# Mutational analysis of a minibinder against a bacterial ferredoxin-type protein

The starting design was a 65-residue minibinder, modelled with its third strand paired along a strand of a bacterial 4Fe-4S ferredoxin-type domain-containing protein. All structures and binding effects described here were inferred by computation, not observed experimentally.

Target sequence: MSNEIVEVDFQLPAIKVINHLCKGCGLCIEHCPKNCIEFSGKFNQLGYDYAQYNGEGCTGCSICFYACPEPGAIEVYKKVKGE

Starting binder sequence: PEIIVALPPEVGGRKIYIIIRIDENNIATKRQATEEEYYRFVDDPEEAERRARRVIEKYGIDIPQ

In silico complex, binder last:
């Protein structure tokens, strides 16, 4: 078993919730067609149960990004084919 | 890395400033920017919008209607 630190590709597509910007409205969870976002059960410094990506299932559709009312609270990551 | 900015359609009557960054591994990051952050990256909004549209089409990045 190797104990080396491994640079691992994310499983892409993925999203990331910026914890301290989330106000726990749940819109991203409700609108995710793959149900890959959940409430963390943890509270940020504003006292909100912030959302988090559960680590698998994302298609990169960006529905959660546009549903979120908090500017910058969600980032979408996608591998693109290009030059 | 390439930084590309687009103004998507209004959502609920407000403009959303989007920054798309594509790194050397062809990983695109889409995030919303504040208006202040957007204007720090963009000197010419019309040219930035044209550039963003070309990149979105080239790489097949989704923009909701």
């Amino acid at each position: 078993m190797s104990n080396e630190i491994v640079e691992v590709d994310f499983q892409l597509p993925a999203i990331k919730v910026i914890n301290h910007l989330c106000k726990g409205c749940g819109l991203c969870i409700e609108h995710c067609p793959k149900n890959c976002i959940e409430f963390s059960g943890k509270f940020n410094q504003l006292g909100y149960d912030y959302a988090q990506y559960n680590g698998e299932g994302c298609t990169g559709c960006s529905i959660c990004f546009y549903a979120c009312p908090e500017p910058g609270a969600i980032e979408v990551y996608k591998k693109v084919k290009g030059e | 890395p390439e930084i590309i900015v687009a103004l998507p359609p209004e959502v609920g009557g407000r403009k959303i400033y989007i920054i798309i960054r594509i790194d050397e591994n062809n990983i695109a990051t889409k995030r919303q920017a504040t208006e202040e952050e957007y204007y720090r990256f963009v000197d010419d909004p019309e040219e930035a919008e044209r550039r963003a549209r070309r990149v979105i089409e080239k790489y097949g990045i989704d923009i909701p209607q």

Binder Asn26, Ala28 and Lys30 formed backbone hydrogen bonds with target Val80, Lys78 and Val76, respectively. Beside this pairing, a target helix presented the aromatic residues Phe65 and Tyr66, around which lay binder Ile16, Ile18, Lys30, Gln32 and Pro64. Each mutant was derived from and compared with the best design so far, termed the baseline.

## Mutant 1

The mutation p.Ile18Lys replaced a second-strand residue resting against target Phe65 and Tyr66. In silico, affinity declined sharply relative to the baseline. No reliable bound arrangement emerged, probably because a charged amine is costly to bury against this aromatic patch.

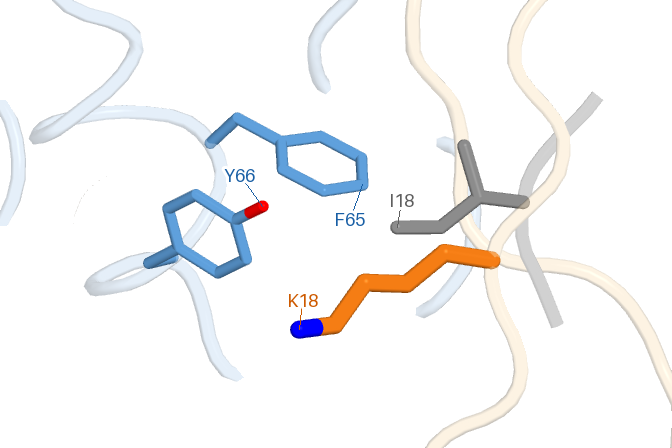
The site of p.Ile18Lys, with the old side chain in gray, the new one in orange, and target Phe65 and Tyr66 in blue. Dashes in these pictures mark polar contacts in a single prediction; some don't hold up in repeat predictions, and the text doesn't count them.

## Mutant 2

Here p.Asn25Ser, p.Ile27Val, p.Lys30Thr and p.Arg31Lys altered the pairing strand and its preceding loop, where Lys30 had hydrogen-bonded to target Ser62 and Arg31 had contacted target Glu75. They yielded a binder predicted to be roughly equivalent to the baseline. Thr30 kept the backbone pairing but lost the bond to target Ser62, suggesting that this bond was dispensable.

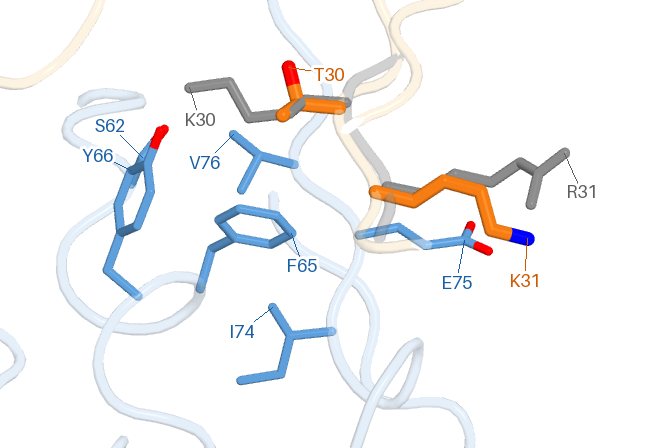
Mutations p.Lys30Thr and p.Arg31Lys near target Ser62, Phe65, Glu75 and Val76.

## Mutant 3

The mutation p.Pro1Ser changed the binder's first residue, which had no persistent target contact. Predicted binding was essentially unaffected. Ser1 likewise stayed clear of the target, although binder Lys30 gained a hydrogen bond to target Tyr66.

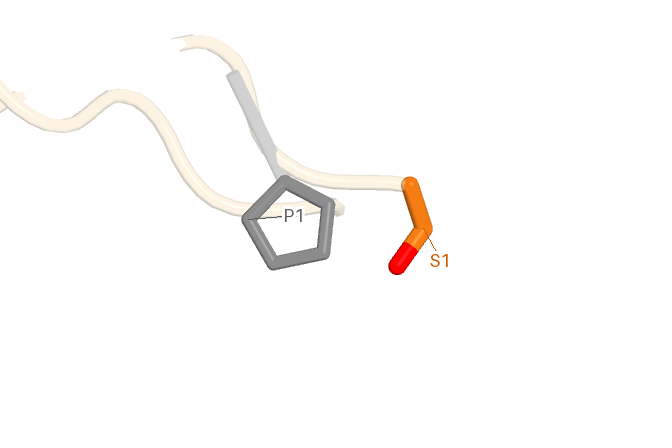
The site of p.Pro1Ser, with no target residue close enough to draw.

## Mutant 4

Mutations p.Asn26Gln, p.Ala28Gln, p.Lys30Gly and p.Arg31Ala replaced all three backbone-paired residues and the contact with target Glu75. Computed affinity was far lower than the baseline's, and the complex became uncertain. Glycine may have destabilized the strand, or Gln28 crowded the interface, but their effects could not be separated.

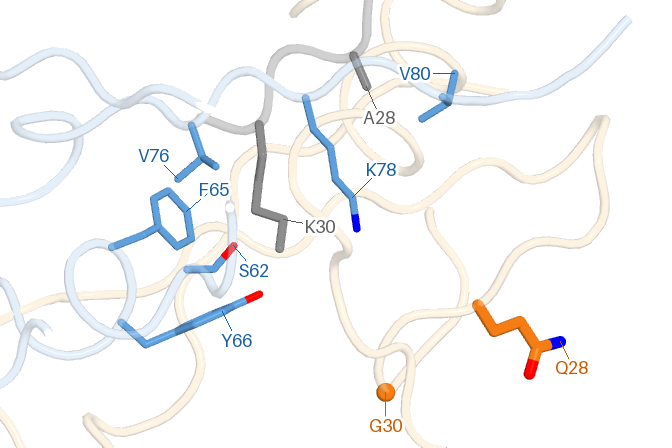
Mutations p.Lys30Gly and p.Ala28Gln laid onto the baseline pose, near target Phe65, Val76, Lys78 and Val80.

## Mutant 5

This mutant combined p.Arg14Met, p.Asn26Trp, p.Ala28Lys and p.Ile61Tyr. Asn26 and Ala28 had paired with the target strand, while Arg14 had grazed target Cys68 and Pro69, and Ile61 target Val80. In silico, affinity fell steeply. The binder could not be placed reliably, perhaps because bulkier side chains obstructed strand pairing.

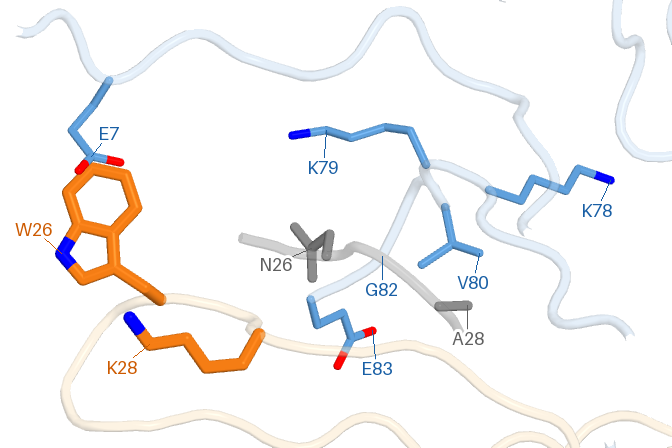
Mutations p.Asn26Trp and p.Ala28Lys laid onto the baseline pose, near target Lys78, Lys79 and Val80.

## Mutant 6

Among p.Gly12Lys, p.Lys30Leu and p.Arg50Glu, only the second replaced a residue with stable contacts, to target Ser62, Phe65 and Val76. The resulting binder was predicted to match the baseline approximately. Lys12 lay against target Tyr66 and bonded to its backbone, while Leu30 retained only the strand pairing, so gains and losses may have cancelled.

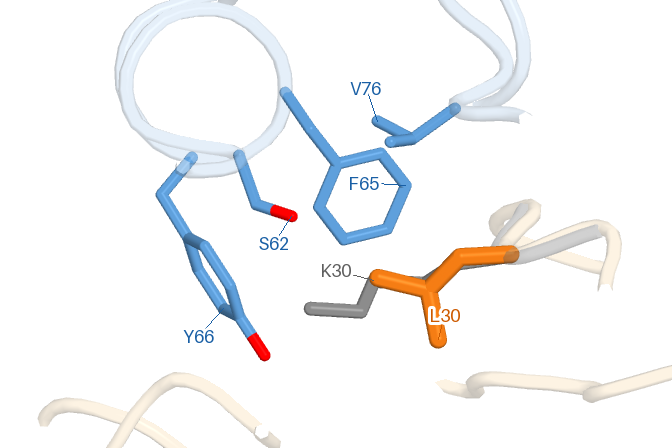
Mutation p.Lys30Leu near target Ser62, Phe65, Tyr66 and Val76.

## Mutant 7

Mutations p.Thr29Val, p.Lys30Leu, p.Ala33Ile and p.Asp62Pro were introduced together. Thr29 had contacted target Tyr77, and the Lys30 side chain target Ser62 and Phe65; Asp62 had brushed target Lys78, while Ala33 had no stable partner. Predicted binding improved, and this mutant became the baseline.

Val29 and Leu30 kept the aromatic contacts, Ile33 remained unengaged, and Pro62 met target Cys61 while its backbone hydrogen-bonded to target Tyr66. Nonpolar side chains plausibly suited the rings, and proline may have stiffened the loop, but no single mutation could be credited.

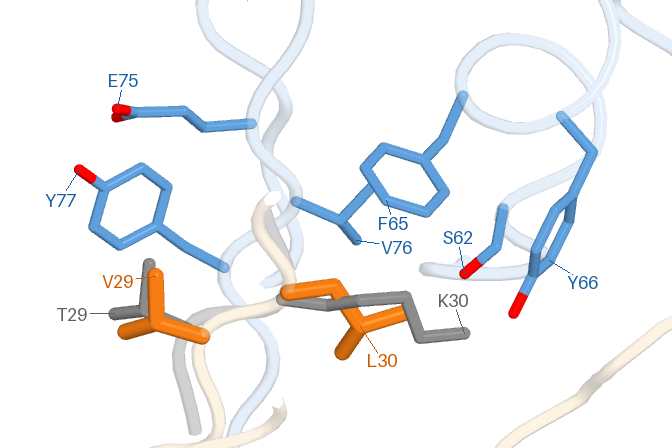
Mutations p.Lys30Leu and p.Thr29Val near target Ser62, Phe65, Val76 and Tyr77.

## Mutant 8

The mutation p.Pro9Val replaced a first-strand residue in marginal contact with target Tyr66. Computed affinity was higher, and the mutation was carried forward. Val9 itself remained marginal, but binder Ala28, Tyr59 and Pro62 gained contacts with target Val80, Gly82 and Ser62, respectively. Valine favors strands and supplies the backbone NH that proline lacks, so the benefit probably came through the binder's fold.

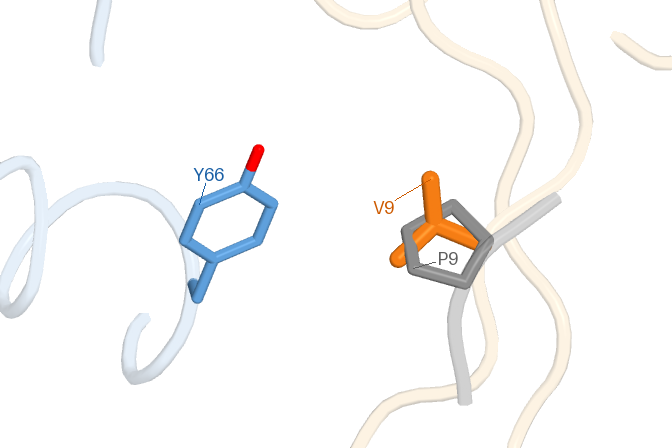
Mutation p.Pro9Val beside target Tyr66.

## Mutant 9

Mutations p.Val9Phe, p.Arg14Asn, p.Leu30Pro and p.Ile63Phe surrounded the aromatic patch. Arg14 had been bonding to the backbone of target Tyr66 and Cys68, and Leu30 to that of target Val76. In silico, affinity declined greatly. These bonds all disappeared, although both new phenylalanines contacted target Tyr66. Proline's inability to donate a backbone hydrogen bond was a likely contributor, though it was not tested alone.

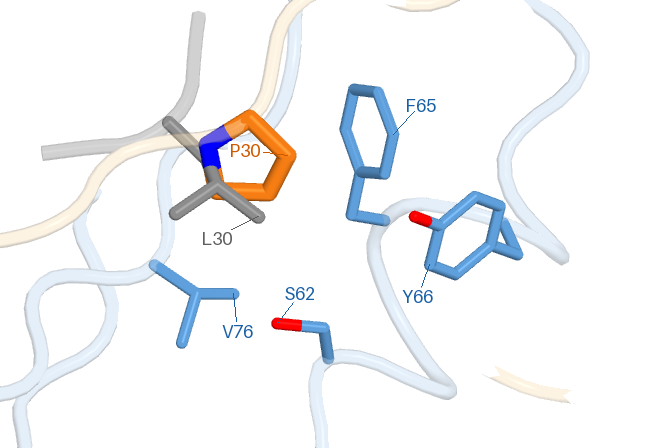
Mutation p.Leu30Pro near target Phe65, Tyr66 and Val76.

## Mutant 10

Mutations p.Asn25His, p.Ile27Gln and p.Tyr59Ser changed residues adjoining target Lys79, Leu12 and the Val80–Gly82 segment, respectively. They produced a binder modelled as comparable to the baseline. Gln27 still reached target Leu12, and Ser59 kept only target Val80, suggesting a tolerant edge of the interface.

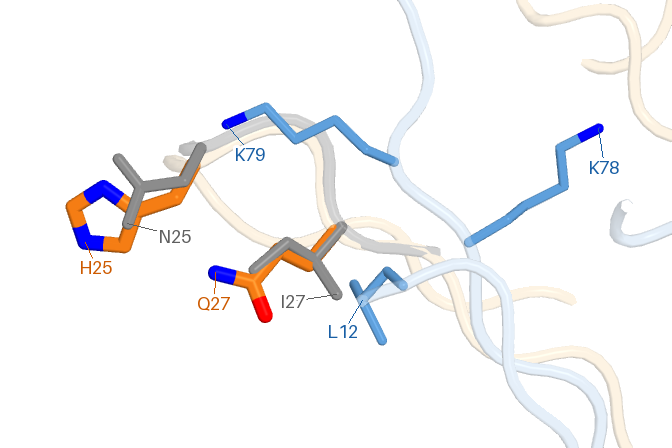
Mutations p.Ile27Gln and p.Asn25His near target Leu12, Lys78 and Lys79.

## Mutant 11

This mutant carried p.Ile18Phe, p.Asn25Glu, p.Ala28Gln and p.Pro62Lys. Ile18 had rested on target Phe65, Ala28 on target Val80, and Pro62 on target Cys61 and Ser62. Predicted binding was much poorer, with no dependable complex. Enlarging residues 18 and 28 may have held the two surfaces apart.

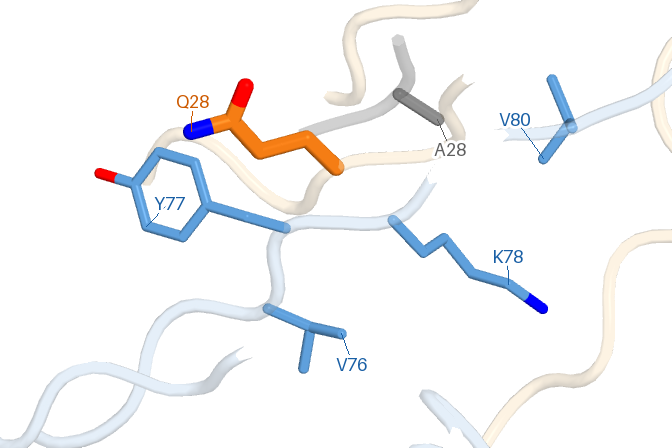
Mutation p.Ala28Gln laid onto the baseline pose, near target Val76, Tyr77, Lys78 and Val80.

## Mutant 12

Mutations p.Val9Trp and p.Arg14Tyr changed residues near target Tyr66, while p.Ile27Gln and p.Tyr59Gln changed contacts with target Leu12 and Val80–Gly82. Computed affinity was far lower, and the binder's placement was unresolved. Because Gln27 and a polar residue 59 had been tolerated in mutant 10, crowding by the new aromatics or loss of the Arg14 hydrogen bonds seemed likelier causes.

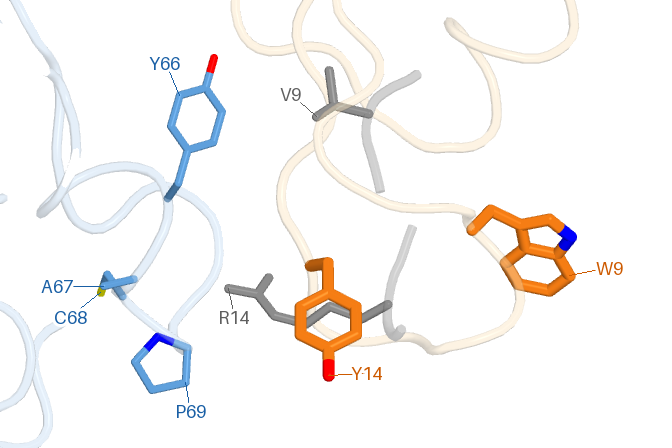
Mutations p.Arg14Tyr and p.Val9Trp laid onto the baseline pose, near target Tyr66, Ala67, Cys68 and Pro69.

## Mutant 13

Mutations p.Ile16Tyr, p.Ile18Asn, p.Ala28Gln and p.Pro64Leu altered three residues covering target Phe65 or Tyr66, and the alanine paired with target Lys78. In silico, affinity dropped markedly, leaving no trustworthy bound model. A polar residue against the aromatic patch and added bulk at binder position 28 were both plausible causes.

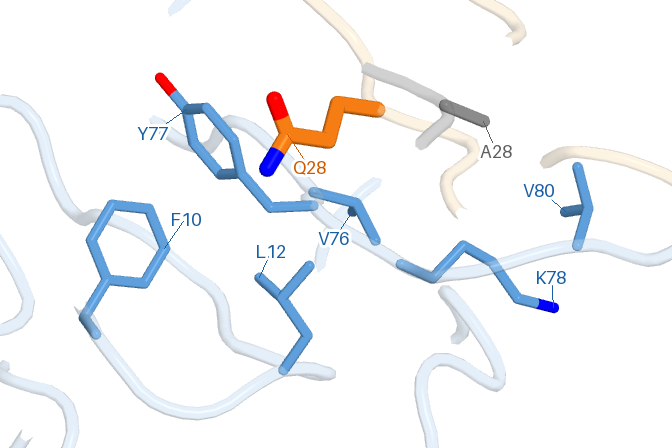
Mutation p.Ala28Gln laid onto the baseline pose, near target Phe10, Leu12, Lys78 and Val80.

## Mutant 14

The mutation p.Ile61Met exchanged a loop residue that had skimmed target Val80. It gave a binder of similar predicted strength. Met61 only brushed target Lys78 and Val80, consistent with a peripheral role.

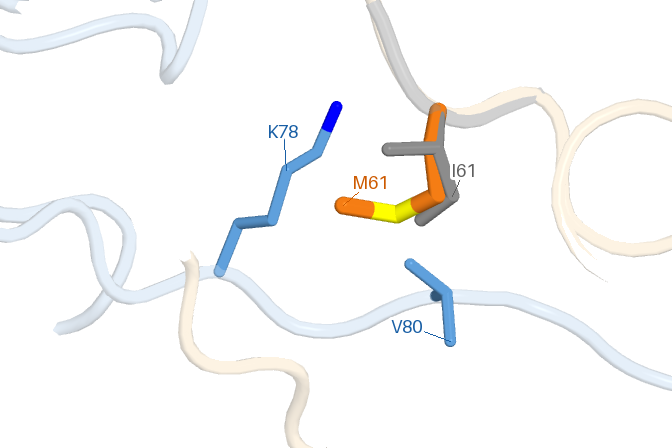
Mutation p.Ile61Met near target Lys78 and Val80.

## Mutant 15

Mutations p.Ile18Leu, p.Ala28Lys and p.Lys58His replaced residues lying against target Phe65, Val80 and Glu83, respectively. Predicted binding was much weaker, and no well-defined complex formed in the model. Lys28 may have crowded the pairing and repelled target Lys78, although the accompanying mutations could also have contributed.

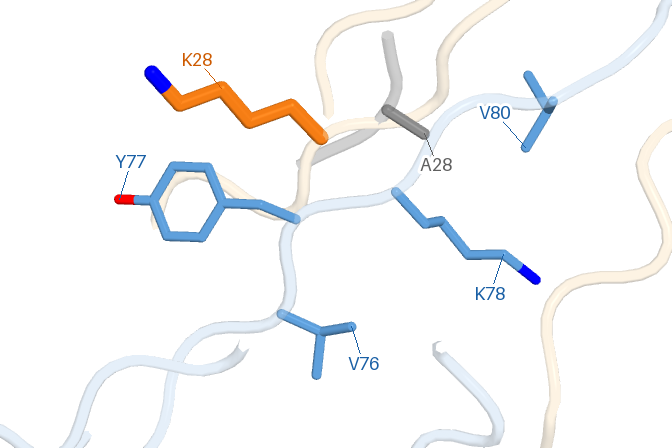
Mutation p.Ala28Lys laid onto the baseline pose, near target Val76, Tyr77, Lys78 and Val80.

## Mutant 16

Mutations p.Glu2Pro, p.Ile4Thr and p.Leu7Met affected N-terminal residues without lasting target contacts. In silico, affinity improved, and all three entered the baseline. None of the new residues engaged the target steadily, although binder Leu30 gained packing against target Val76. The contacts offered no clear explanation, and the effect was presumably indirect.

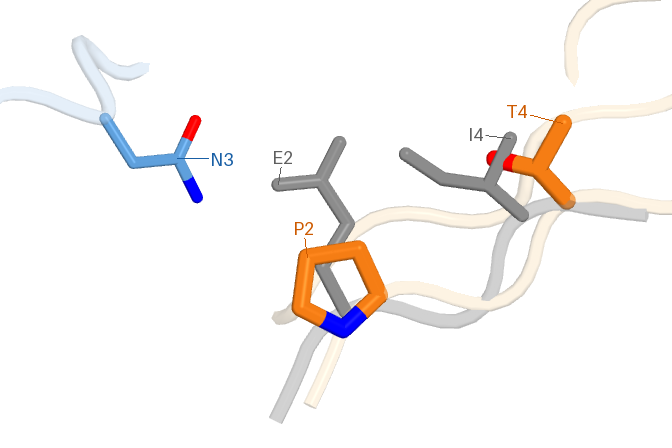
Mutations p.Glu2Pro and p.Ile4Thr with target Asn3.

## Mutant 17

The mutation p.Glu57Ala removed a second-helix charge that had no regular target partner. The resulting binder was predicted to be on par with the baseline. Ala57 also stayed outside the interface, and a new approach of binder Glu24 to the like-charged target Glu4 carried no evident cost.

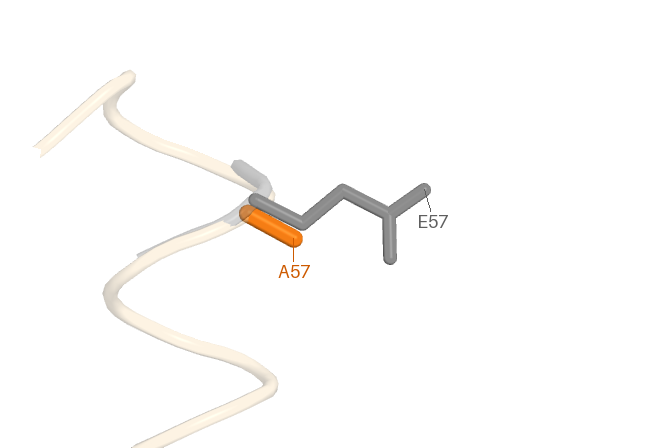
The site of p.Glu57Ala, with no target residue close enough to draw.

## Mutant 18

Mutations p.Pro2Glu, p.Val29Thr, p.Leu30Lys and p.Pro62Asp restored four starting residues. Val29 had contacted target Tyr77; Leu30, target Phe65, Tyr66 and Val76; and Pro62, target Cys61 and Ser62. Predicted binding was poorer.

Lys30 hydrogen-bonded to target Ser62 and Tyr66, and Asp62 formed a salt bridge with target Lys78. However, the proline's packing, the leucine's packing against target Val76, and a salt bridge between binder Arg31 and target Glu75 were lost. The new polar bonds, which must offset the cost of shedding water, apparently did not compensate.

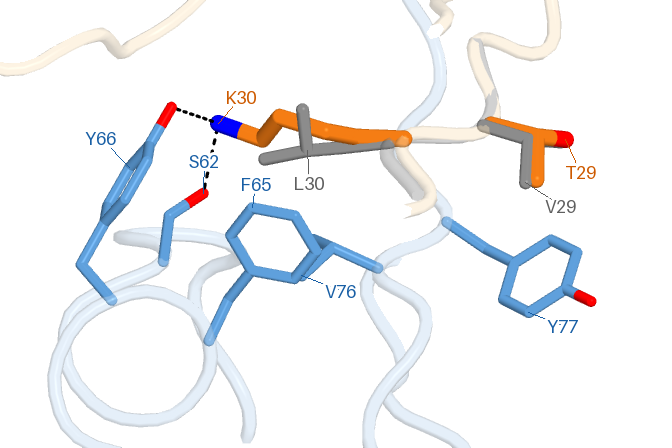
Mutations p.Leu30Lys and p.Val29Thr near target Ser62, Phe65, Tyr66, Val76 and Tyr77.

## Mutant 19

Mutations p.Leu30Tyr, p.Gln32His, p.Ile63Tyr and p.Pro64Tyr introduced aromatic rings at positions bordering target Phe65, Tyr66 and Pro71. Computed affinity was far lower. Tyr30 preserved the strand pairing and His32 bonded to the backbone of target Phe65, but Tyr63 made no stable contact and Pro62 no longer rested on target Cys61 and Ser62. The added bulk may have displaced the binder's C-terminal loop.

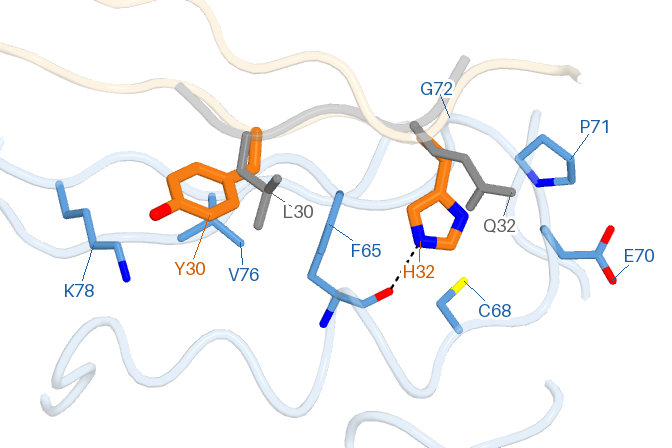
Mutations p.Leu30Tyr and p.Gln32His near target Phe65, Pro71, Val76 and Lys78.

## The final design and the target's preferences

The best design was mutant 16, which accumulated p.Glu2Pro, p.Ile4Thr, p.Leu7Met, p.Pro9Val, p.Thr29Val, p.Lys30Leu, p.Ala33Ile and p.Asp62Pro. Its predicted binding was far better than that of the starting design, and its interface was modelled with confidence.

Final binder sequence: PPITVAMPVEVGGRKIYIIIRIDENNIAVLRQITEEEYYRFVDDPEEAERRARRVIEKYGIPIPQ

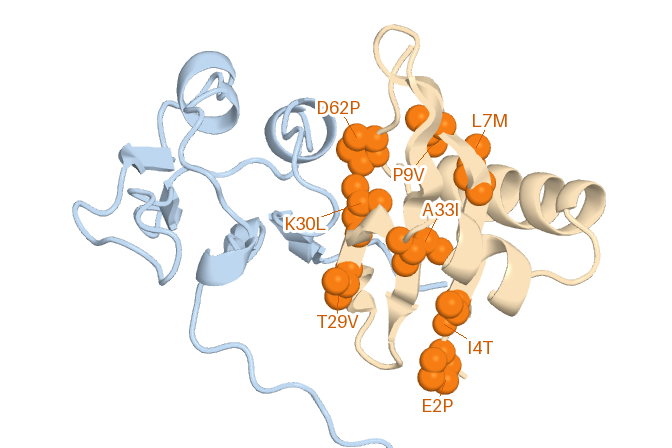
The final complex, with the target in pale blue, the binder in pale orange, and side chains differing from the start as orange spheres.

The predictions favored, first, an intact binder strand pairing through positions 26, 28 and 30 with target Val80, Lys78 and Val76. Its preferred form had a small Ala28, nonpolar Val29 and Leu30 against target Tyr77 and Phe65, and Arg31 opposite target Glu75, although leucine's own contribution was never isolated. Second, they favored compact hydrophobic cover for target Phe65 and Tyr66 from binder Val11, Ile16, Ile18 and Pro64, flanked by Gln32, a hydrogen-bonding Arg14 and Pro62. A strand-forming valine at binder position 9 appeared to help indirectly, while positions 25, 27, 59 and 61 tolerated some variation.

The predictions most directly disfavored lysine at binder position 18. On the weaker evidence of combined mutations, they also argued against enlarging Ala28, replacing Arg14, placing glycine or proline at position 30, and crowding the target's aromatic patch with additional large rings.